The site on this DUF2249 domain-containing protein posed a problem of mixed chemistry. A helix bearing small residues lay beside larger hydrophobic side chains, charged groups and loops with exposed backbone. A binder had to cover the nonpolar surface while compensating any polar groups that it took away from water.

The target sequence was: MSSIEIHRNREDAGAAGGTGCACGGHDEGTPEVDVQTIPHAVRHAAIFGMLDGIRPGFALILSATHDPVPLLQQLDERSHGIFDVEYLDRGPERWRLHIRRRPVG

The starting design, an 83-residue helical minibinder, was: QSEREELEELWRAAKEKIEELERLYDKYGPEIFYGLEEYLERFKNAESFRDFSSEKEKLTDLQTLMGNLQILEFYKKKAEKKQ

This is the structural model for those sequences.
Amino acid sequence: MSSIEIHRNREDAGAAGGTGCACGGHDEGTPEVDVQTIPHAVRHAAIFGMLDGIRPGFALILSATHDPVPLLQQLDERSHGIFDVEYLDRGPERWRLHIRRRPVG
Amino acid sequence: QSEREELEELWRAAKEKIEELERLYDKYGPEIFYGLEEYLERFKNAESFRDFSSEKEKLTDLQTLMGNLQILEFYKKKAEKKQ
Repeated sequence: MSSIEIHRNREDAGAAGGTGCACGGHDEGTPEVDVQTIPHAVRHAAIFGMLDGIRPGFALILSATHDPVPLLQQLDERSHGIFDVEYLDRGPERWRLHIRRRPVG
Repeated sequence: QSEREELEELWRAAKEKIEELERLYDKYGPEIFYGLEEYLERFKNAESFRDFSSEKEKLTDLQTLMGNLQILEFYKKKAEKKQ
């Protein structure tokens, strides 16, 4: 029994959609929002409002004091495939996430 | 009580910045955003926070607007550095 992925690469779907070389998307030149400044009762809704408002190719950095797993789950559910998410920092004091609206063409 | 006072302060601060927000949006906004006009129009047409049907909805709109202002200010500063 041999189940090593290296000798089975023909099943690649290949049609991933994005051609993107992800050379951009660094935290320099991207606005950063500290989510702790948003009242908890409306925090997720306001963040989604900001993300829904940016045009493709633009990004925000979200800064939080906890890993925002529930926020990311909700983002994926409501906006499947629209945003790229990358952790810039994983704590323990700050989690910073780069969230970019994918370019469409 | 103090939560209500905080919301009223945010409302007043946002009204004071509405002209700057409109200028920044006119210059940088169409390239960065779409949909911001809806929040601006609702904000401009309100006389007070108490005229809204839901404090939570209005707080959401206000926080979204203030966040978008921060984003616009970031791009203004970035453009000024390039001079």

All structures and outcomes here came from computation, and none was measured. Each mutant was made from the baseline, meaning the best design up to that point, and compared with it. All mutations were in the binder.

## Mutant 1: I71V

I71V shortened a side chain in the binder's third helix that rested against target P31 and L60. The predicted affinity came out about even with the baseline, and the mutation was not kept. V71 still met P31 but no longer reached L60, which suggested that the L60 contact contributed little in this design.

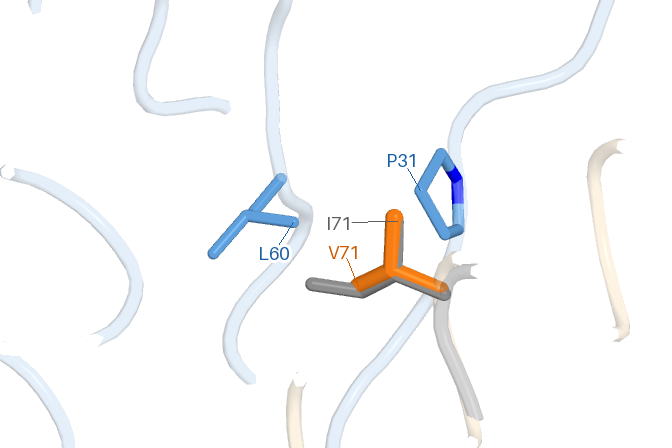
Binder I71V is shown with target P31 and L60, with the old side chain in gray, the new one in orange and target residues in blue. The close-ups each come from a single predicted structure, whose polar contacts are dashed; only those that persist from model to model count as bonds in the text.

## Mutant 2: T64A

T64A removed the hydroxyl and methyl branches of a third-helix threonine that lay against target G49. Predicted binding was reduced, so threonine stayed. A64 only grazed target A46 and M50 and had lost the packing on G49. Glycine has no side chain to offer, so the binder probably needed more bulk than alanine to reach that stretch of the target helix.

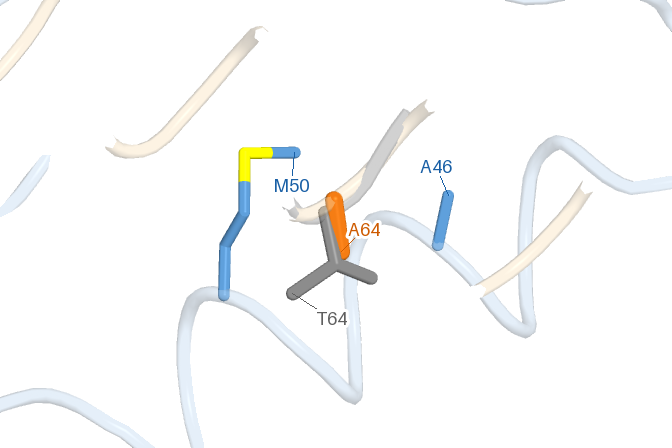
Binder T64A is shown near target A46 and M50, with the old binder laid onto the new pose.

## Mutant 3: F74L and Y75I

F74L and Y75I made adjacent aromatic residues in the third helix aliphatic. F74 had covered the target loop at G29, T30 and P31, while Y75 had met target P31 and F58. The pair's modelled effect was to reduce binding greatly, and neither was kept.

The mutant could not be placed reliably on the target. Flat rings stack well against proline and loop backbone, and branched side chains may have been poor substitutes, although the loss could not be divided between the mutations.

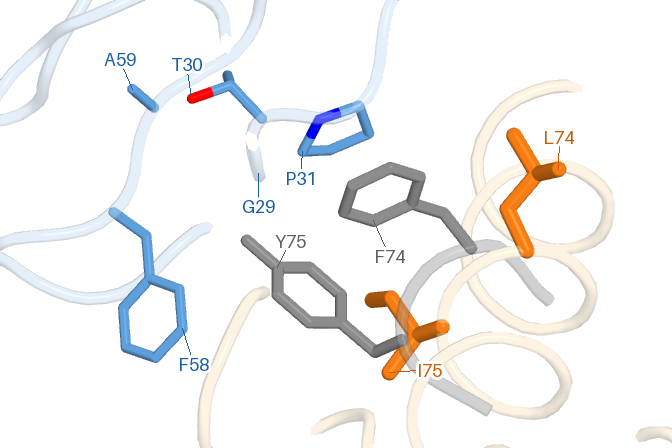
Binder F74L and Y75I are shown on the earlier design's pose, with target G29, T30, P31, F58 and A59.

## Mutant 4: Q63T and I71R

Q63T shortened a third-helix residue that lay along target I38 and P39, and I71R put a charge where isoleucine had met target P31 and L60. The predicted change in binding was a large decrease, and the baseline stood.

No trustworthy arrangement of the complex emerged. Burying arginine among nonpolar residues would be costly, and threonine might have fallen short of the surface that glutamine reached. Either or both could have been responsible.

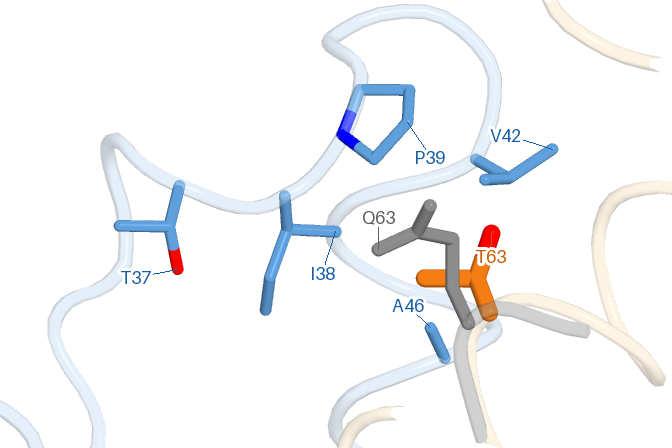
Binder Q63T is shown with target T37, I38, P39, V42 and A46.

## Mutant 5: F33Y

F33Y added a hydroxyl to a ring in the loop after the binder's first helix. F33 had contacted target G53 and I54 and made a backbone hydrogen bond to target R55. The bottom line was poorer predicted binding, and phenylalanine was retained.

Y33 kept the contacts with G53 and I54 but lost the hydrogen bond. Accommodating the hydroxyl may have shifted the loop enough to spoil its backbone geometry.

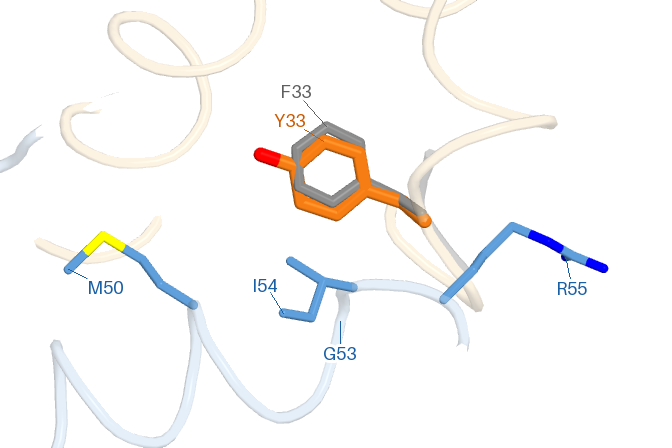
Binder F33Y is shown with target M50, G53, I54 and R55.

## Mutant 6: Y34P and F74N

Y34P replaced a loop tyrosine that paired backbone to backbone with target G53, leaned on target I54, R55 and R101, and hydrogen-bonded to R101. F74N put a small amide in place of the ring over target G29, T30 and P31. In short, binding was expected to be far worse, and both were dropped.

The prediction settled on no clear binding mode. Proline restricts the backbone and lacks an amide hydrogen, so it could have disrupted the pairing with G53, while asparagine offered little nonpolar surface. Their effects were not separated.

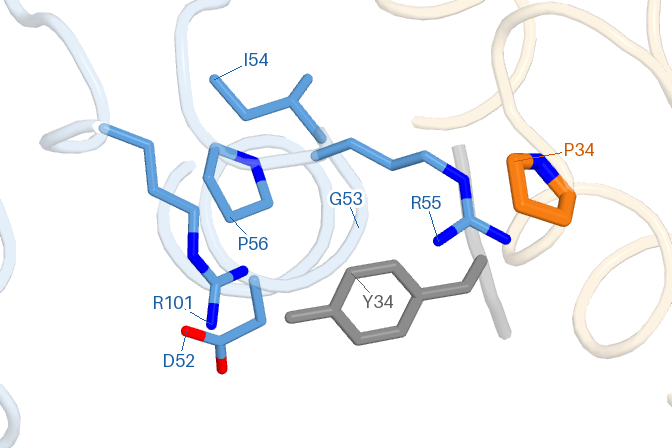
Binder Y34P is shown on the earlier design's pose, with target D52 through P56 and R101.

## Mutant 7: L59V and F74Y

L59V shortened the third-helix leucine that touched target V42, and F74Y added a hydroxyl to the ring on target G29, T30 and P31. The computed affinity came out behind the baseline, so neither was carried forward.

The mutant's position was too uncertain for its contacts to be read. Valine has less reach than leucine and favors helices less, and the tyrosine hydroxyl may have lacked a partner, but both explanations remained conjecture.

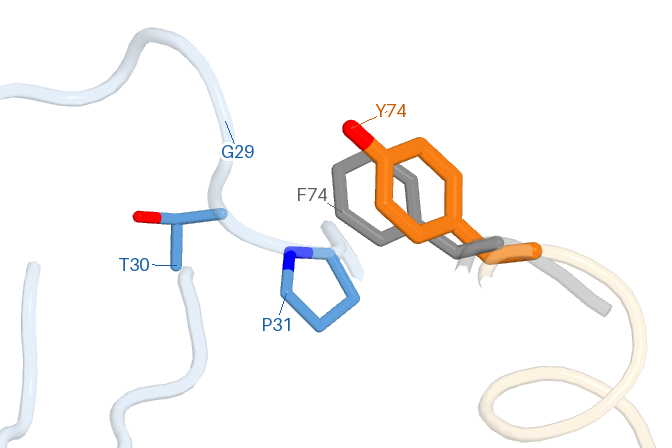
Binder F74Y is shown on the earlier design's pose, with target G29, T30 and P31.

## Mutant 8: F33W and L59R

F33W enlarged the loop residue that engaged target G53, I54 and R55, while L59R placed a charged side chain opposite target V42. Modelled binding was sharply reduced, and the baseline was unchanged.

There was no dependable complex to inspect. The larger ring might have crowded the loop, or arginine might have been ill suited to a nonpolar contact with valine.

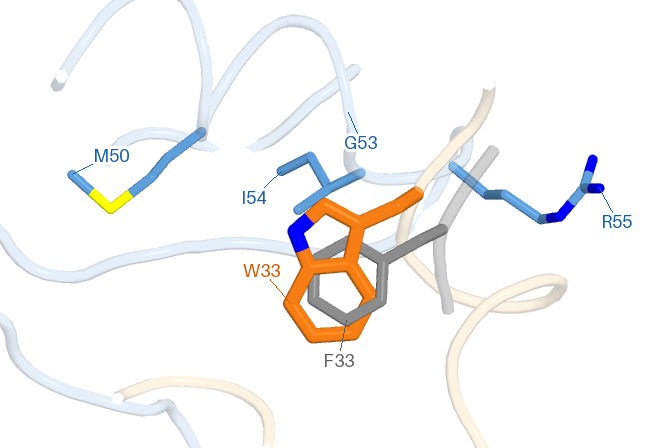
Binder F33W is shown on the earlier design's pose, with target M50, G53, I54 and R55.

## Mutant 9: F33A and Y39F

F33A removed the ring that lay on target G53 and I54. Y39F took the hydroxyl from a second-helix residue with no consistent target contact. Together they were predicted to reduce binding, and they were set aside.

The binding geometry was left unresolved. Losing the F33 ring plausibly loosened the loop, although Y39F could also have mattered through the binder's own fold.

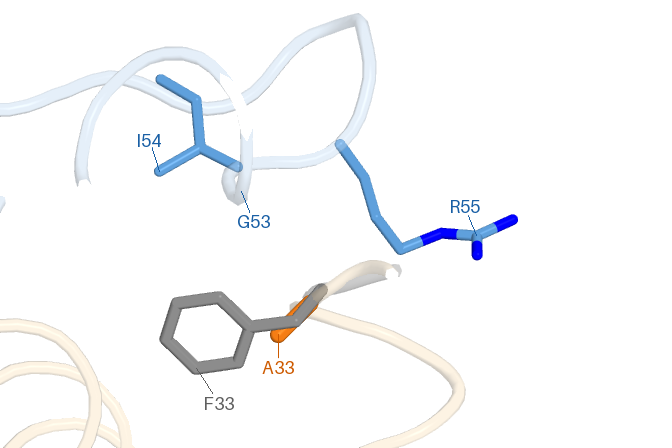
Binder F33A is shown with target G53, I54 and R55.

## Mutant 10: E31W and F74S

E31W put a large ring near the end of the first helix, where glutamate had only brushed target R55 and F58. F74S removed the ring covering target G29, T30 and P31. The computed change in binding was a steep decrease, and neither mutation was kept.

This mutant had no reliable placement either. Every replacement of F74 by a nonaromatic residue had now accompanied a large predicted loss. That pointed to a need for the ring, though a second mutation was present each time.

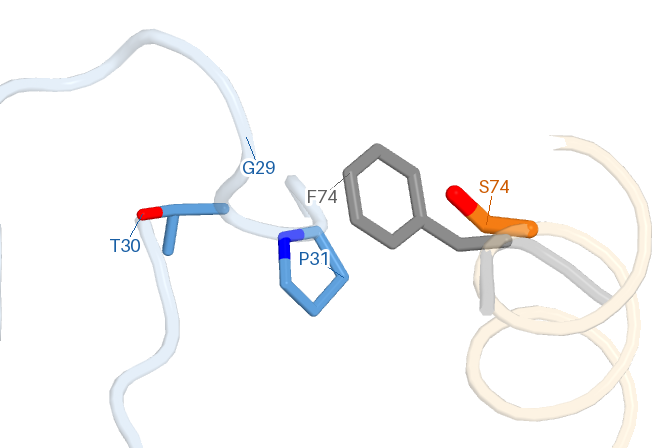
Binder F74S is shown on the earlier design's pose, with target G29, T30 and P31.

## Mutant 11: I32Y

I32Y changed the end of the first helix, where isoleucine touched target F58 and shared a backbone-to-backbone hydrogen bond with target R55. On balance, predicted binding was essentially unaffected, and isoleucine stayed.

Y32 preserved both interactions, although binder Y75 lost its contact with F58. The position probably tolerated the swap because its hydrogen bond used only main-chain atoms and either side chain could cover F58.

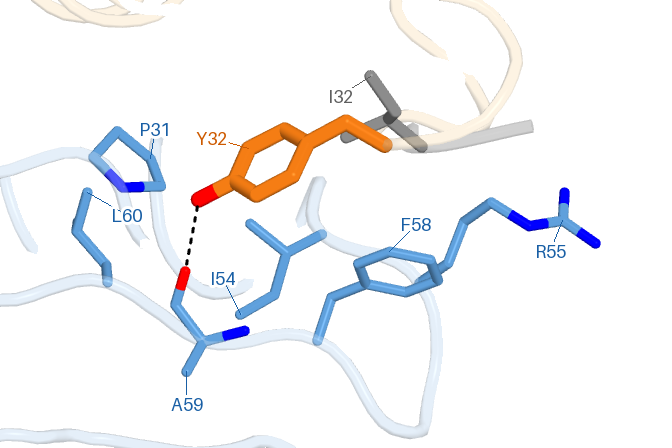
Binder I32Y is shown with target P31, I54, R55, F58, A59 and L60.

## Mutant 12: Y34E

Y34E introduced a negative charge into the binder loop. The tyrosine had lain against target I54, R55 and R101, with hydrogen bonds to R101 and the backbone of target G53. In brief, the prediction was better binding, and this mutant became the baseline.

E34 kept the backbone bond to G53 and the contact with R55, gave up I54, and formed a salt bridge with R101. A carboxylate likely suited this arginine-lined edge well enough to outweigh the lost aromatic packing.

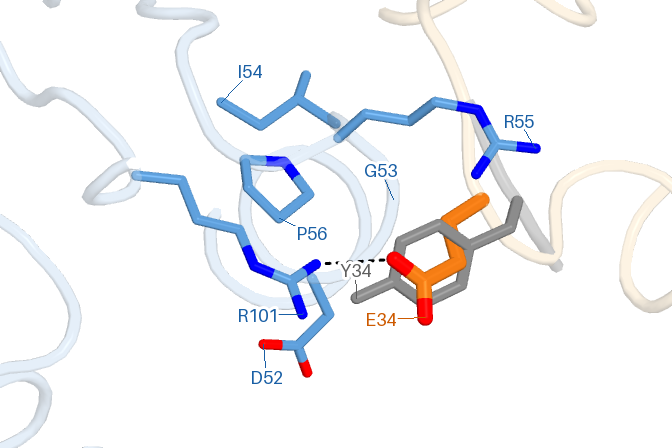
Binder Y34E is shown with target D52 through P56 and R101.

## Mutant 13: A13E and K58A

A13E added an acid to the first helix, and K58A removed a base from the third. Neither original residue had a persistent contact with the target. The predicted affinity came out ahead of the baseline, and both mutations were carried forward.

The new side chains also stayed off the interface, but binder E6 gained a contact with target P39. A more negative net charge or a small adjustment of the helices might have helped. Contacts at the mutated positions did not explain the gain, and neither mutation could be credited alone.

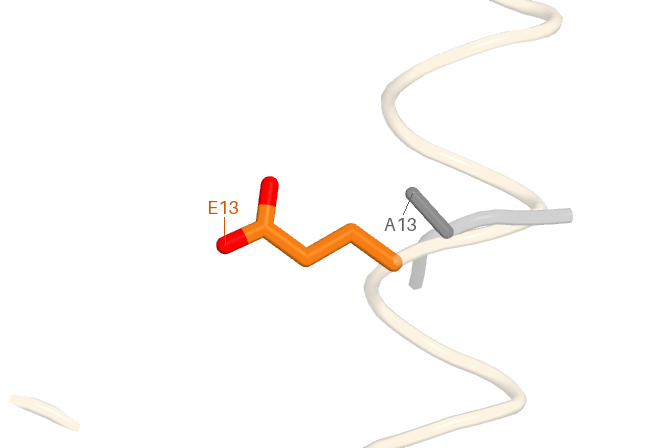
Binder A13E is shown, with no target residue close enough to be drawn.

## Mutant 14: T64V and G67L

T64V exchanged a hydroxyl for a methyl on a residue that, in this baseline, rested on target G49 and M50. One turn along the third helix, G67L added a side chain where glycine had scarcely reached M50. Modelled binding improved, and both mutations joined the baseline.

V64 sat against target A46 and G49, L67 reached target I38, A46 and M50, and binder I71 gained a contact with M50. Leucine appeared to fill an empty hydrophobic space, while valine kept threonine's branched shape without its polarity. Replacing glycine may also have steadied the helix. Each mutation's share of the gain was unknown.

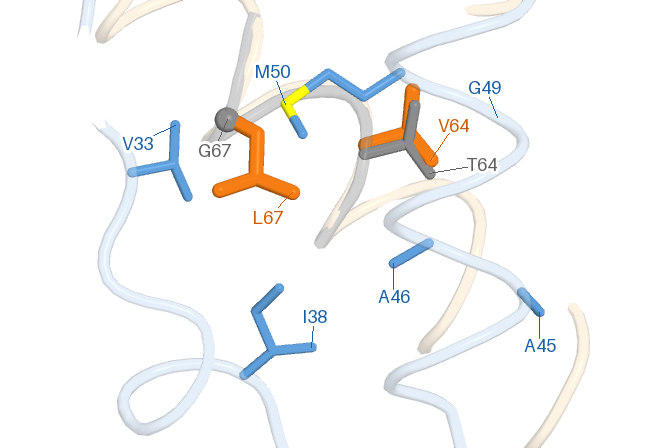
Binder T64V and G67L are shown with target V33, I38, A45, A46, G49 and M50.

## Mutant 15: K56E and F74W

K56E reversed the charge of a third-helix lysine that lay against target V42, and F74W enlarged the ring on target G29, T30 and P31. Their expected effect was to weaken binding, and the baseline was retained.

W74 covered the same loop residues, whereas E56 made only glancing contact with target A41 and V42. The loss of packing by lysine's long hydrocarbon stem was a plausible cause, but this pair alone could not establish it.

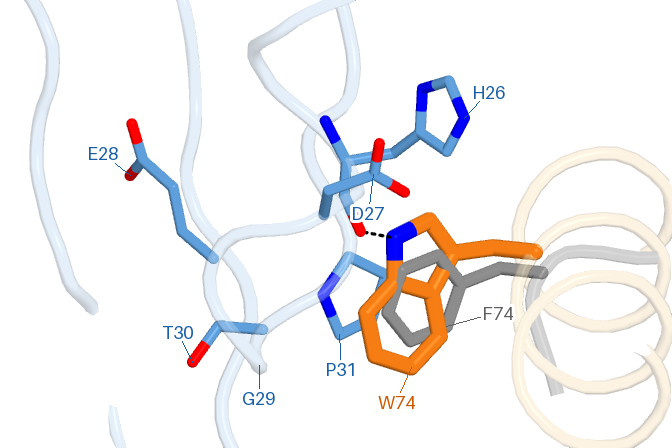
Binder F74W is shown with target H26 through P31.

## Mutant 16: I18V and F74W

I18V trimmed a first-helix residue with no regular target contact, and F74W again replaced the phenylalanine over target G29, T30 and P31. The predicted change in binding was essentially none, and neither was adopted.

W74 again held the loop contacts, while binder I71 lost touch with target P31. Tryptophan therefore seemed tolerable, with no evident benefit. This made K56E the likelier source of the previous loss, although neither mutant tested F74W alone.

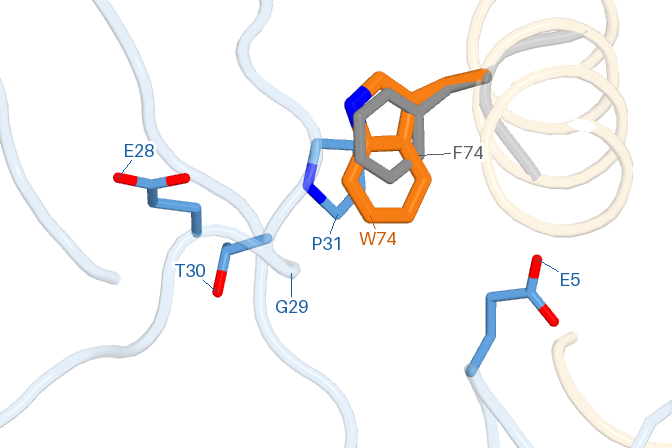
Binder F74W is shown with target E5, E28, G29, T30 and P31, with the old binder laid onto the new pose.

## Mutant 17: L62I

L62I moved the branch point of a third-helix side chain that had no sustained contact with the target. The upshot was about the same predicted binding, and leucine stayed. I62 did not engage the target either, consistent with a conservative change outside the binding face.

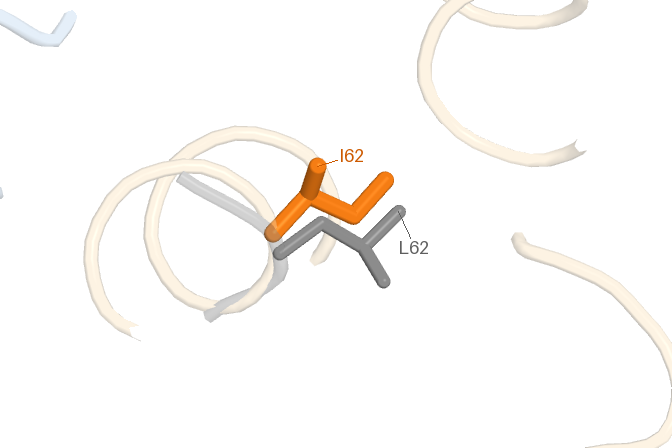
Binder L62I is shown, with no target residue near enough to be drawn.

## The final design and what the target favored

The best design was mutant 14, which carried A13E, Y34E, K58A, T64V and G67L. It was predicted to bind far better than the starting design, and its interface was modelled with confidence.

Its sequence was: QSEREELEELWREAKEKIEELERLYDKYGPEIFEGLEEYLERFKNAESFRDFSSEKEALTDLQVLMLNLQILEFYKKKAEKKQ

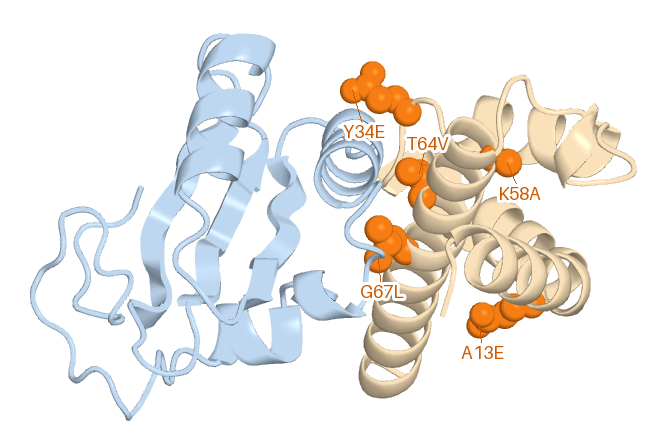
The final complex is shown with the target in pale blue, the binder in pale orange and the side chains that differ from the start as orange spheres.

The predictions favored a largely nonpolar face along the binder's third helix. At its center, V64 and L67 together covered target I38, A46, G49 and M50, while alanine at position 64 appeared too small. Binder K56 and L59 met target V42, T60 met A45, and Q63 spanned I38, P39 and A46. Binder I71 reached target P31, M50 and L60, and valine had been tolerated there in the starting design. Beyond it, the predictions favored aromatic rings at binder positions 74 and 75, over target G29 to P31 and F58.

The other anchor was binder P30 and I32 to E34, whose backbone hydrogen bonds held target G53 and R55. Here the predictions accepted isoleucine or tyrosine at binder position 32, preferred phenylalanine at 33, and favored glutamate at 34 opposite target R101. Away from the interface, binder A13E and K58A helped as a pair for unclear reasons.

The clearest mutations to avoid were T64A and F33Y, each of which lowered predicted binding alone. On the weaker evidence of paired mutations, the predictions also disfavored arginine at binder position 59 or 71, proline at 34, glutamate at 56, shorter side chains at 59 or 63, and the loss of a ring at 33, 74 or 75.